A nanobody against a head-tail adaptor protein

The starting design is a 125-residue nanobody that sits against the strands and nearby loops of a head-tail adaptor protein from Robiginitomaculaceae. Every structure and every effect on binding here is a computer prediction, with nothing measured.

Target: MIGRMRARVGLYSPETIADDLGGTITSWTFRHAIWAAIKPKAISETRENGRLSVTQTYLVVIRYTSRFPERARLVWNGRILRVVAASDPDTRGERLHLICEEESQ

Starting design: QVQLVESGGGSVQAGGSLRLSCVASGDTSIIKQVGWFRQAPGKEREGVAALIPRYNLLYYADSVKGRFTVSLDNAKNTVYLQMNSLKPEDTALYYCAASLGIYWDDDLEKSMKYWGQGTQVTVSA

This is the structural model for those sequences.
């Protein structure tokens, strides 16, 4: 059981703005803080182009909302977490479970 | 050590624009986050805007959203604050600050290790 939601995280979601050259620029704008329960889950190691890459995964549990952004980053405890999946695993509409990967800084 | 120097302050009429610059020098590679803060006379210093350059994460205080834009020129080690549609309540001493870590808005000021000396912005009615 995830304990009480005692962690505060900063929620960011993207905005895309056309530049003057016909391309686009994406920025991630802070929306608001959310309360969460956070647990580290797994450290994965992958090799891409001969380089070792290490990724820490976190389970982040928040109160259910149907309006959670389709793309999101969270800032917590000096870390940037990319949300890779969101689910309501027991379908009760009470909690939203976010699978997050820590991004390099 | 990192040094920050602000410039671009001045006097402007309400509705006008100013662009502040913050030039960073020294060991700038250790900087993870930069923020703009302001302090009006008799008030507590408050966060205005912040930038985490990795992934271009932006924070703006509610009072300046849509009017102010923070940006970075890596080639010049300079962070800008573009201030549009200025109001008399924006009158304050504006500070640039830098952190060696990544924090979101409530902990931003506490995380800032390096501070500039400030540049005055005065907005007349």
């Amino acid at each position: 059981m995830i304990g009480r939601m005692r962690a505060r995280v900063g929620l960011y979601s993207p905005e895309t703005i056309a530049d003057d050259l016909g391309g686009t620029i994406t920025s991630w704008t802070f929306r608001h803080a959310i309360w969460a329960a956070i647990k580290p889950k797994a450290i994965s190691e992958t090799r891409e182009n001969g380089r070792l890459s290490v990724t820490q995964t976190y389970l982040v549990v928040i109160r259910y909302t149907s309006r959670f952004p389709e793309r999101a980053r969270l800032v917590w405890n000096g870390r940037i977490l990319r949300v890779v999946a969101a689910s309501d695993p027991d379908t009760r509409g009470e909690r939203l479970h976010l699978i997050c990967e820590e991004e390099s800084q | 050590q990192v040094q920050l120097v602000e410039s671009g302050g001045g006097s402007v009429q309400a509705g006008g624009s100013l662009r502040l610059s913050c030039v960073a020098s020294g060991d700038t590679s250790i900087i993870k986050q930069v923020g703009w803060f302001r302090q009006a006379p008799g008030k507590e210093r408050e966060g205005v805007a912040a930038l985490i350059p990795r992934y271009n994460l932006l924070y703006y205080a509610d009072s300046v959203k849509g009017r102010f834009t923070v940006s970075l020129d890596n080639a010049k080690n300079t962070v800008y604050l573009q201030m549009n549609s200025l109001k008399p309540e924006d009158t304050a001493l504006y500070y640039c600050a830098a952190s060696l870590g990544i924090y979101w808005d409530d902990d931003l000021e506490k995380s800032m290790k390096y501070w500039g000396q400030g540049t005055q912005v005065t907005v007349s009615a």

Numbering is sequential along each chain, with no antibody scheme. In the binder's CDR2, Asn56 and Leu58 pair backbone to backbone with the target strand carrying Trp28 and Phe30, while Arg54 and Tyr55 reach the target's C-terminal end. In CDR3, Ile102 lies by target Ile80, Trp104 covers a patch around target Gly10, and Asp106 forms a salt bridge with target Arg8. Each mutant is compared with the working design, the best so far.

1. D105T underperforms the starting design in silico. In CDR3, Asp105 rests against target Phe30, whereas threonine finds no lasting partner. Binder Asn56 picks up a hydrogen bond to target Ser27, which apparently does not compensate.

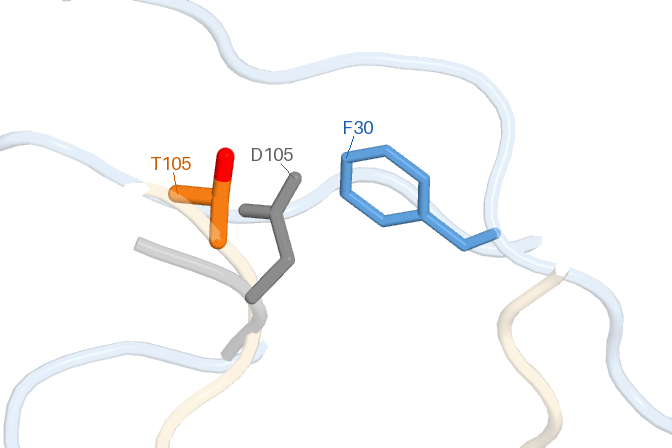
D105T beside target Phe30, with the old side chain gray, the new one orange and target residues blue. These views use one predicted model apiece and draw its polar contacts as dashes; only those that persist from model to model count as bonds in the text.

2. D105V is less likely to bind, by the model. Valine keeps the contact with target Phe30, so touching that ring is not enough. Both replacements here remove a negative charge and add a branch near the backbone, and either could be the cost.

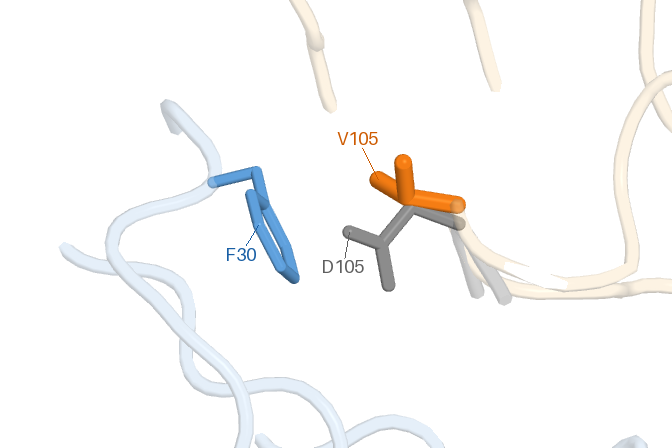
D105V with target Phe30.

3. L58I is predicted to be advantageous and becomes the working design. Like leucine, this CDR2 isoleucine touches target Ser27 and makes backbone hydrogen bonds with Trp28 and Phe30. The contacts do not explain the gain, though isoleucine's preference for extended strands may help the pairing.

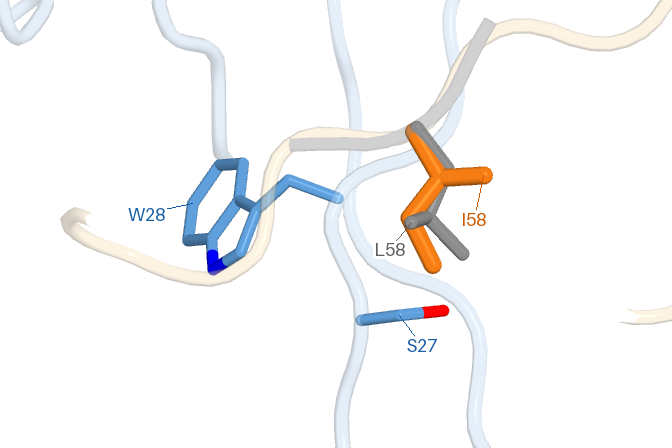
L58I with target Ser27 and Trp28.

4. Y55L is predicted to be tolerated, with no clear change, and is not kept. In the working design, Tyr55 lies against target Arg73, Ile80 and Glu103 and hydrogen-bonds to the backbone of target Ser104. Leucine retains only Ile80 and Glu103, which suggests that covering those residues does most of the work.

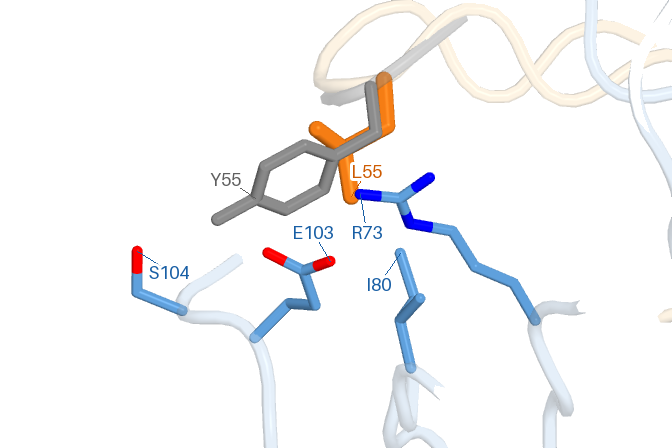
Y55L among target Arg73, Ile80, Glu103 and Ser104.

5. W104S underperforms in silico. The tryptophan spreads over target Arg8, Val9, Gly10, Phe30, Ala33 and Val75, and hydrogen-bonds to the Val75 backbone. Little serine reaches only Phe30. Binder Asp105 gains a salt bridge to target Arg8 and a contact with Ala33, but this seems a poor exchange for the buried ring.

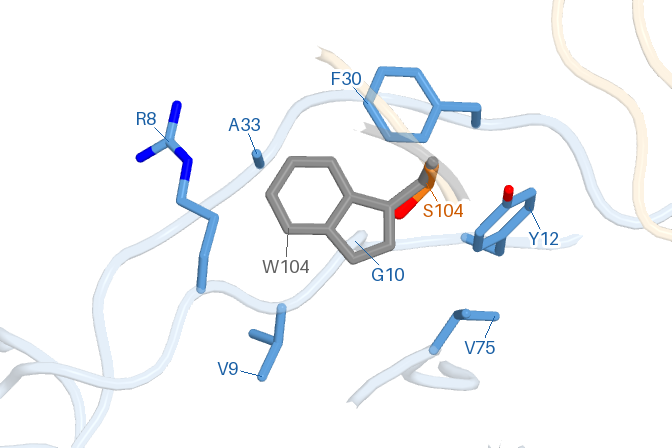
W104S at the target patch around Gly10, Phe30 and Val75.

6. L57F+I102F is predicted to be severely damaging. Leu57 normally nestles against target Tyr12 and Trp28, and Ile102 against target Val75, Gly78, Ile80 and Gln105. The mutant cannot be placed reliably on the target. Rigid rings may crowd these sites, but we cannot say which replacement is responsible.

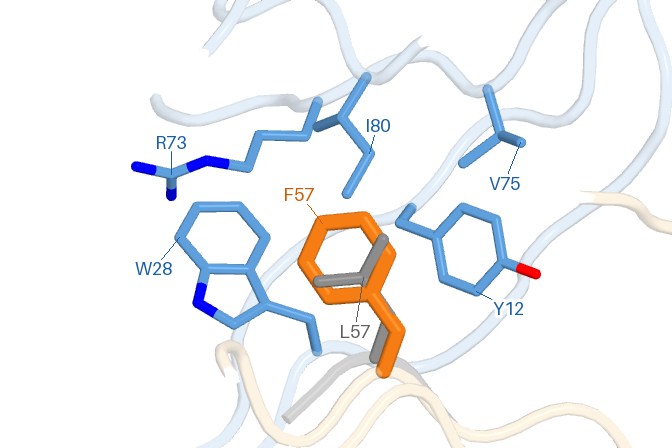
L57F near target Tyr12, Trp28 and Ile80.

7. With W104F, the nanobody is far less likely to bind, by the model. No trustworthy complex emerges, so there are no new contacts to read. Phenylalanine is smaller than tryptophan and has no ring NH to offer the backbone of target Val75. Aromatic character alone appears insufficient.

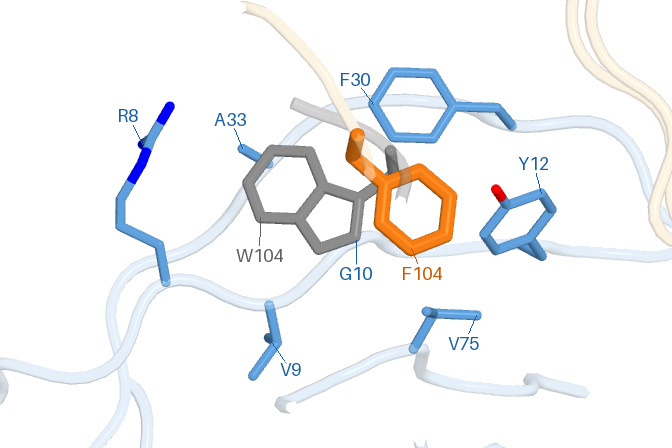
W104F, laid onto the earlier design's pose, near target Gly10, Phe30 and Val75.

8. R54N+W104Y underperforms by a wide margin in silico. Its placement is too uncertain to interpret. The mutant gives up the tryptophan along with Arg54, which hydrogen-bonds to target Ser104 and leans on Gln105. Given the previous mutant, position 104 is a plausible cause, although the shorter asparagine may contribute.

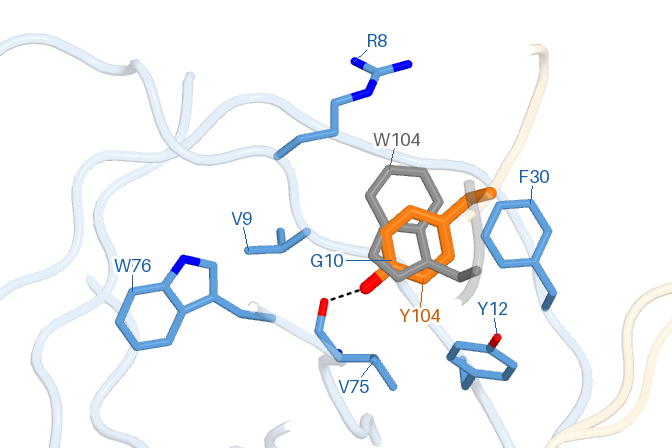
W104Y near target Arg8, Gly10, Phe30 and Val75.

9. N56A+Y59F is predicted to be highly damaging. In the working design, Asn56 hydrogen-bonds to the backbone of target Thr26, touches Ser27 and pairs with Trp28, while Tyr59 rests on target Phe30. The mutant has no dependable docked arrangement. Both replacements strip a polar group from the paired CDR2 segment, and their effects cannot be separated.

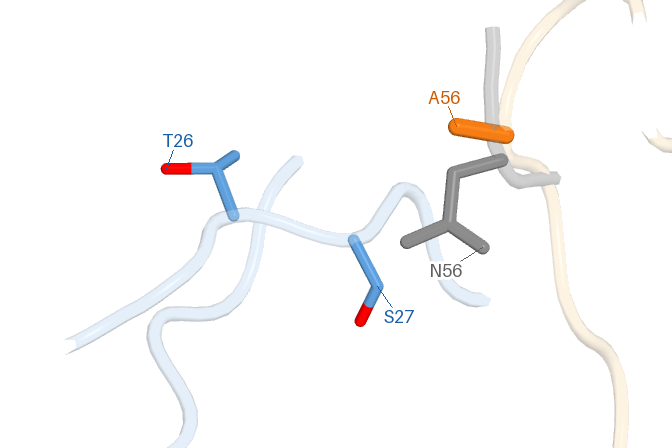
N56A, laid onto the earlier design's pose, beside target Thr26 and Ser27.

10. Y55H+I102V outperforms the working design in silico, and both replacements are carried forward. Histidine lets go of target Arg73 but keeps Ile80, Glu103 and the bond to the Ser104 backbone. Valine loses target Val75 while holding Gly78, Ile80 and Gln105. In CDR1, Lys32 now touches target Gln105 and hydrogen-bonds to its backbone. The smaller side chains may let the binder settle closer there, though neither can be credited alone.

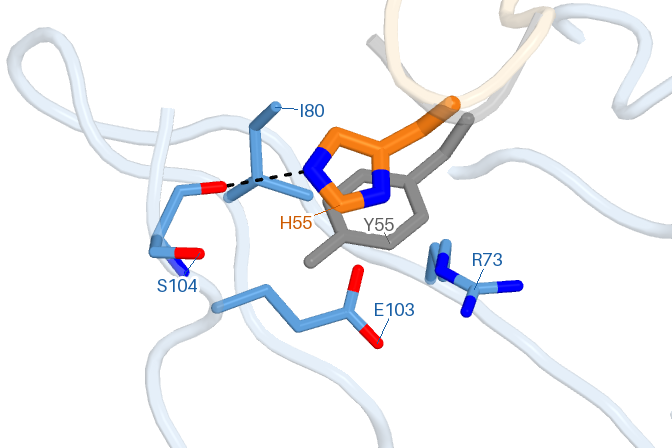
Y55H among target Arg73, Ile80, Glu103 and Ser104.

11. H55Y+D106E performs about level with the working design in silico and is set aside. Tyrosine recovers the contact with target Arg73. Asp106 has no stable partner in the working design, and the longer glutamate forms a salt bridge with target Arg8. These additions bring no net gain, perhaps because water competes for surface charges.

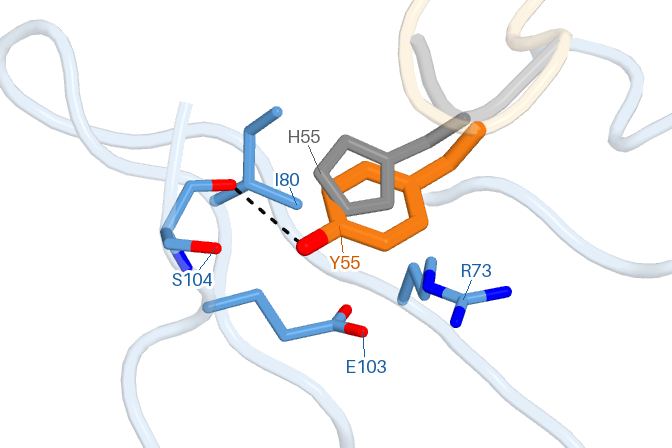
H55Y among target Arg73, Ile80, Glu103 and Ser104.

12. W104D is much less likely to bind, by the model. Aspartate keeps none of the tryptophan's contacts, and does not engage even the oppositely charged target Arg8. A short, charged side chain seems badly matched to this broad, largely nonpolar patch.

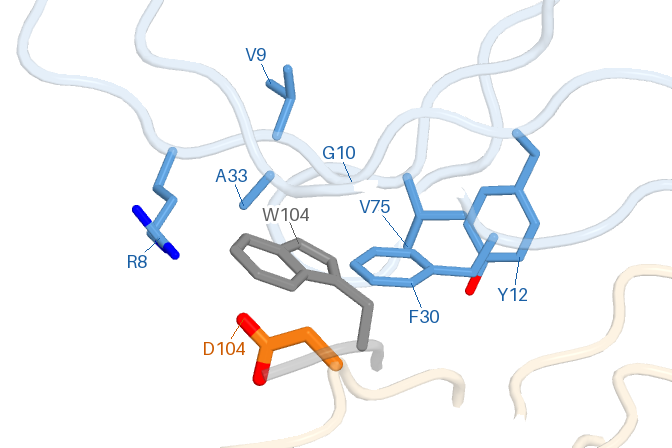
W104D near target Arg8, Gly10, Phe30 and Val75.

13. For R54Y+I58D, the predicted damage is large. Tyr54 loses the arginine's hold on target Ser104 and Gln105. Asp58 preserves the strand pairing, hydrogen-bonds to target Ser27 and Thr29, and lies against Thr29. Binder His55 gains contacts with target Arg73 and Gln105, while binder Lys32 and Asn56 stop resting on target Gln105 and Ser27, respectively. Either replacement could be at fault, and the new hydrogen bonds do not rescue the pair.

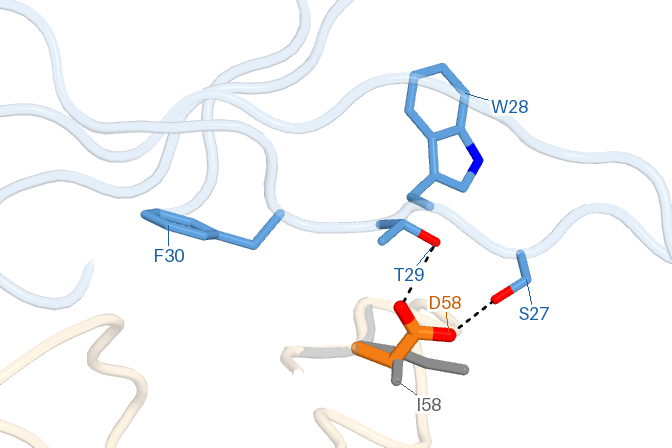
I58D along target Ser27, Trp28, Thr29 and Phe30.

14. I52M+I58N underperforms in silico. In CDR2, Ile52 only grazes target Val75 and Ile80, and methionine merely adds a brush with Tyr12. Asn58 keeps the pairing and adds hydrogen bonds to target Ser27, Thr29 and the Trp28 backbone. Binder Arg54 and His55 also gain contacts at target Gln105. Again a polar residue at 58 accompanies a loss, possibly through the cost of shedding water, but Met52 may share the blame.

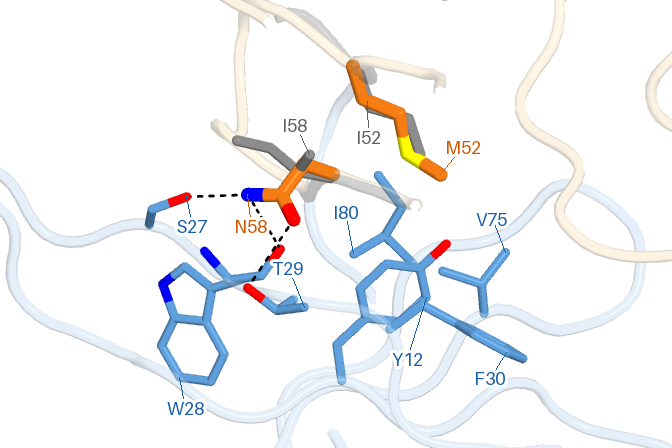
I58N and I52M with target residues including Tyr12, Ser27, Thr29 and Ile80.

15. L57Y+I58L is far less likely to bind, by the model. No credible complex is found. Leucine at 58 was compatible with docking in the starting design, so suspicion falls mainly on Tyr57. As with phenylalanine there, a ring may fit poorly against target Tyr12 and Trp28, though neither is tested alone.

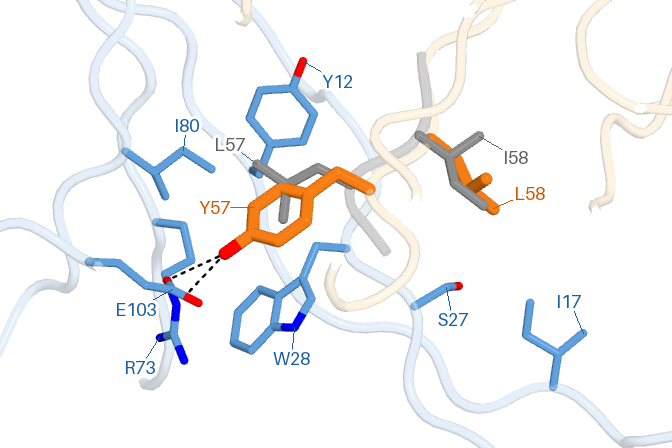
L57Y and I58L near target Tyr12, Ser27, Trp28 and Ile80.

16. R54H+I58V is predicted to be tolerated, with no real gain, so the working design stands. His54 loses the hydrogen bonds to target Ser104 but still touches Gln105, which binder His55 now reaches too. Val58 maintains the pairing and lies against target Ser27 and Thr29. The arginine's bonds thus look dispensable here, and valine shares isoleucine's strand-friendly branching.

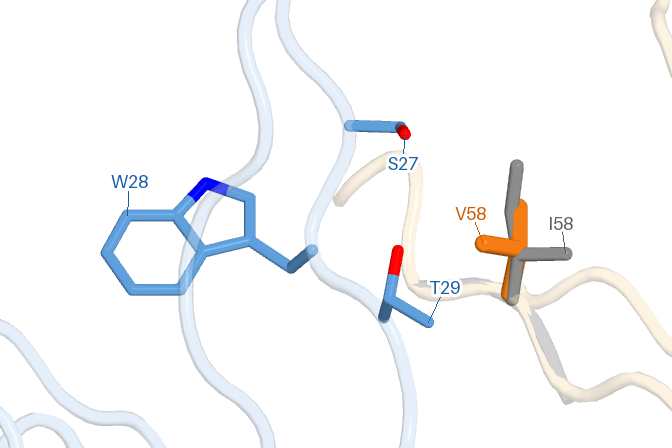
I58V beside target Ser27, Trp28 and Thr29.

17. H55Y+L57M is more likely to bind, by the model, and becomes the working design. Tyrosine regains target Arg73. Methionine keeps leucine's contacts with target Tyr12 and Trp28 and extends to Arg73 and Ile80, as a long, flexible chain can. H55Y brought no gain alongside D106E, which points toward the methionine, although it is not isolated.

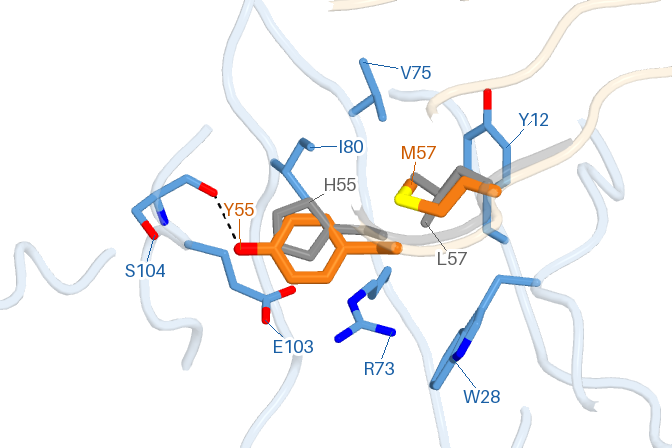
H55Y and L57M among target residues including Tyr12, Trp28, Arg73 and Ile80.

This last mutant is the best overall. It differs from the start by L57M+L58I+I102V, with position 55 back to tyrosine. It outperforms the starting design by a wide margin in silico, and its interface is predicted with confidence.

Final design: QVQLVESGGGSVQAGGSLRLSCVASGDTSIIKQVGWFRQAPGKEREGVAALIPRYNMIYYADSVKGRFTVSLDNAKNTVYLQMNSLKPEDTALYYCAASLGVYWDDDLEKSMKYWGQGTQVTVSA

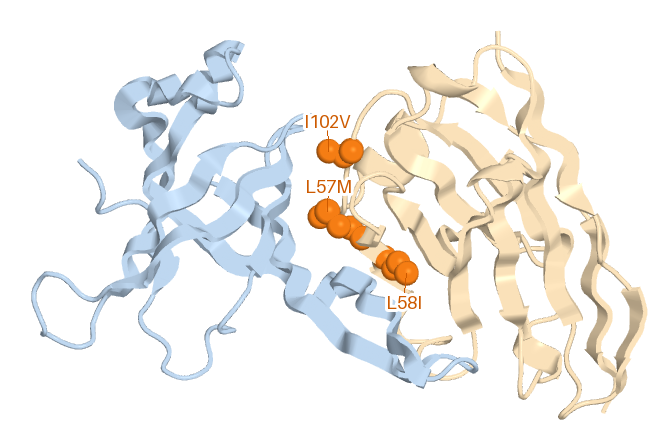
The final complex, with the target pale blue, the binder pale orange and side chains that differ from the start as orange spheres.

So what does this target want? Most clearly, the predictions favor tryptophan at binder position 104, covering the patch around target Gly10 and Phe30 and bonding to the Val75 backbone. They also favor a CDR2 strand paired with target Trp28 and Phe30, with a branched nonpolar residue at 58, isoleucine or perhaps valine. Asn56 and Tyr59 are best retained, since changing them together is predicted to be very costly.

Near target Ile80, the preference seems to be for aliphatic side chains: methionine at binder position 57 and valine at 102. Position 55 accepts tyrosine, histidine or leucine. At target Gln105, the best design keeps Lys32 and Arg54 in contact, though histidine can apparently stand in at 54.

The predictions argue against smaller substitutes for binder Trp104, and against threonine or valine for Asp105. Less firmly, because these come only in pairs, they disfavor aromatic rings at 57 or 102, polar residues at 58, and tyrosine or asparagine at 54. On this surface, they appear to reward a close nonpolar fit more than extra hydrogen bonds or salt bridges.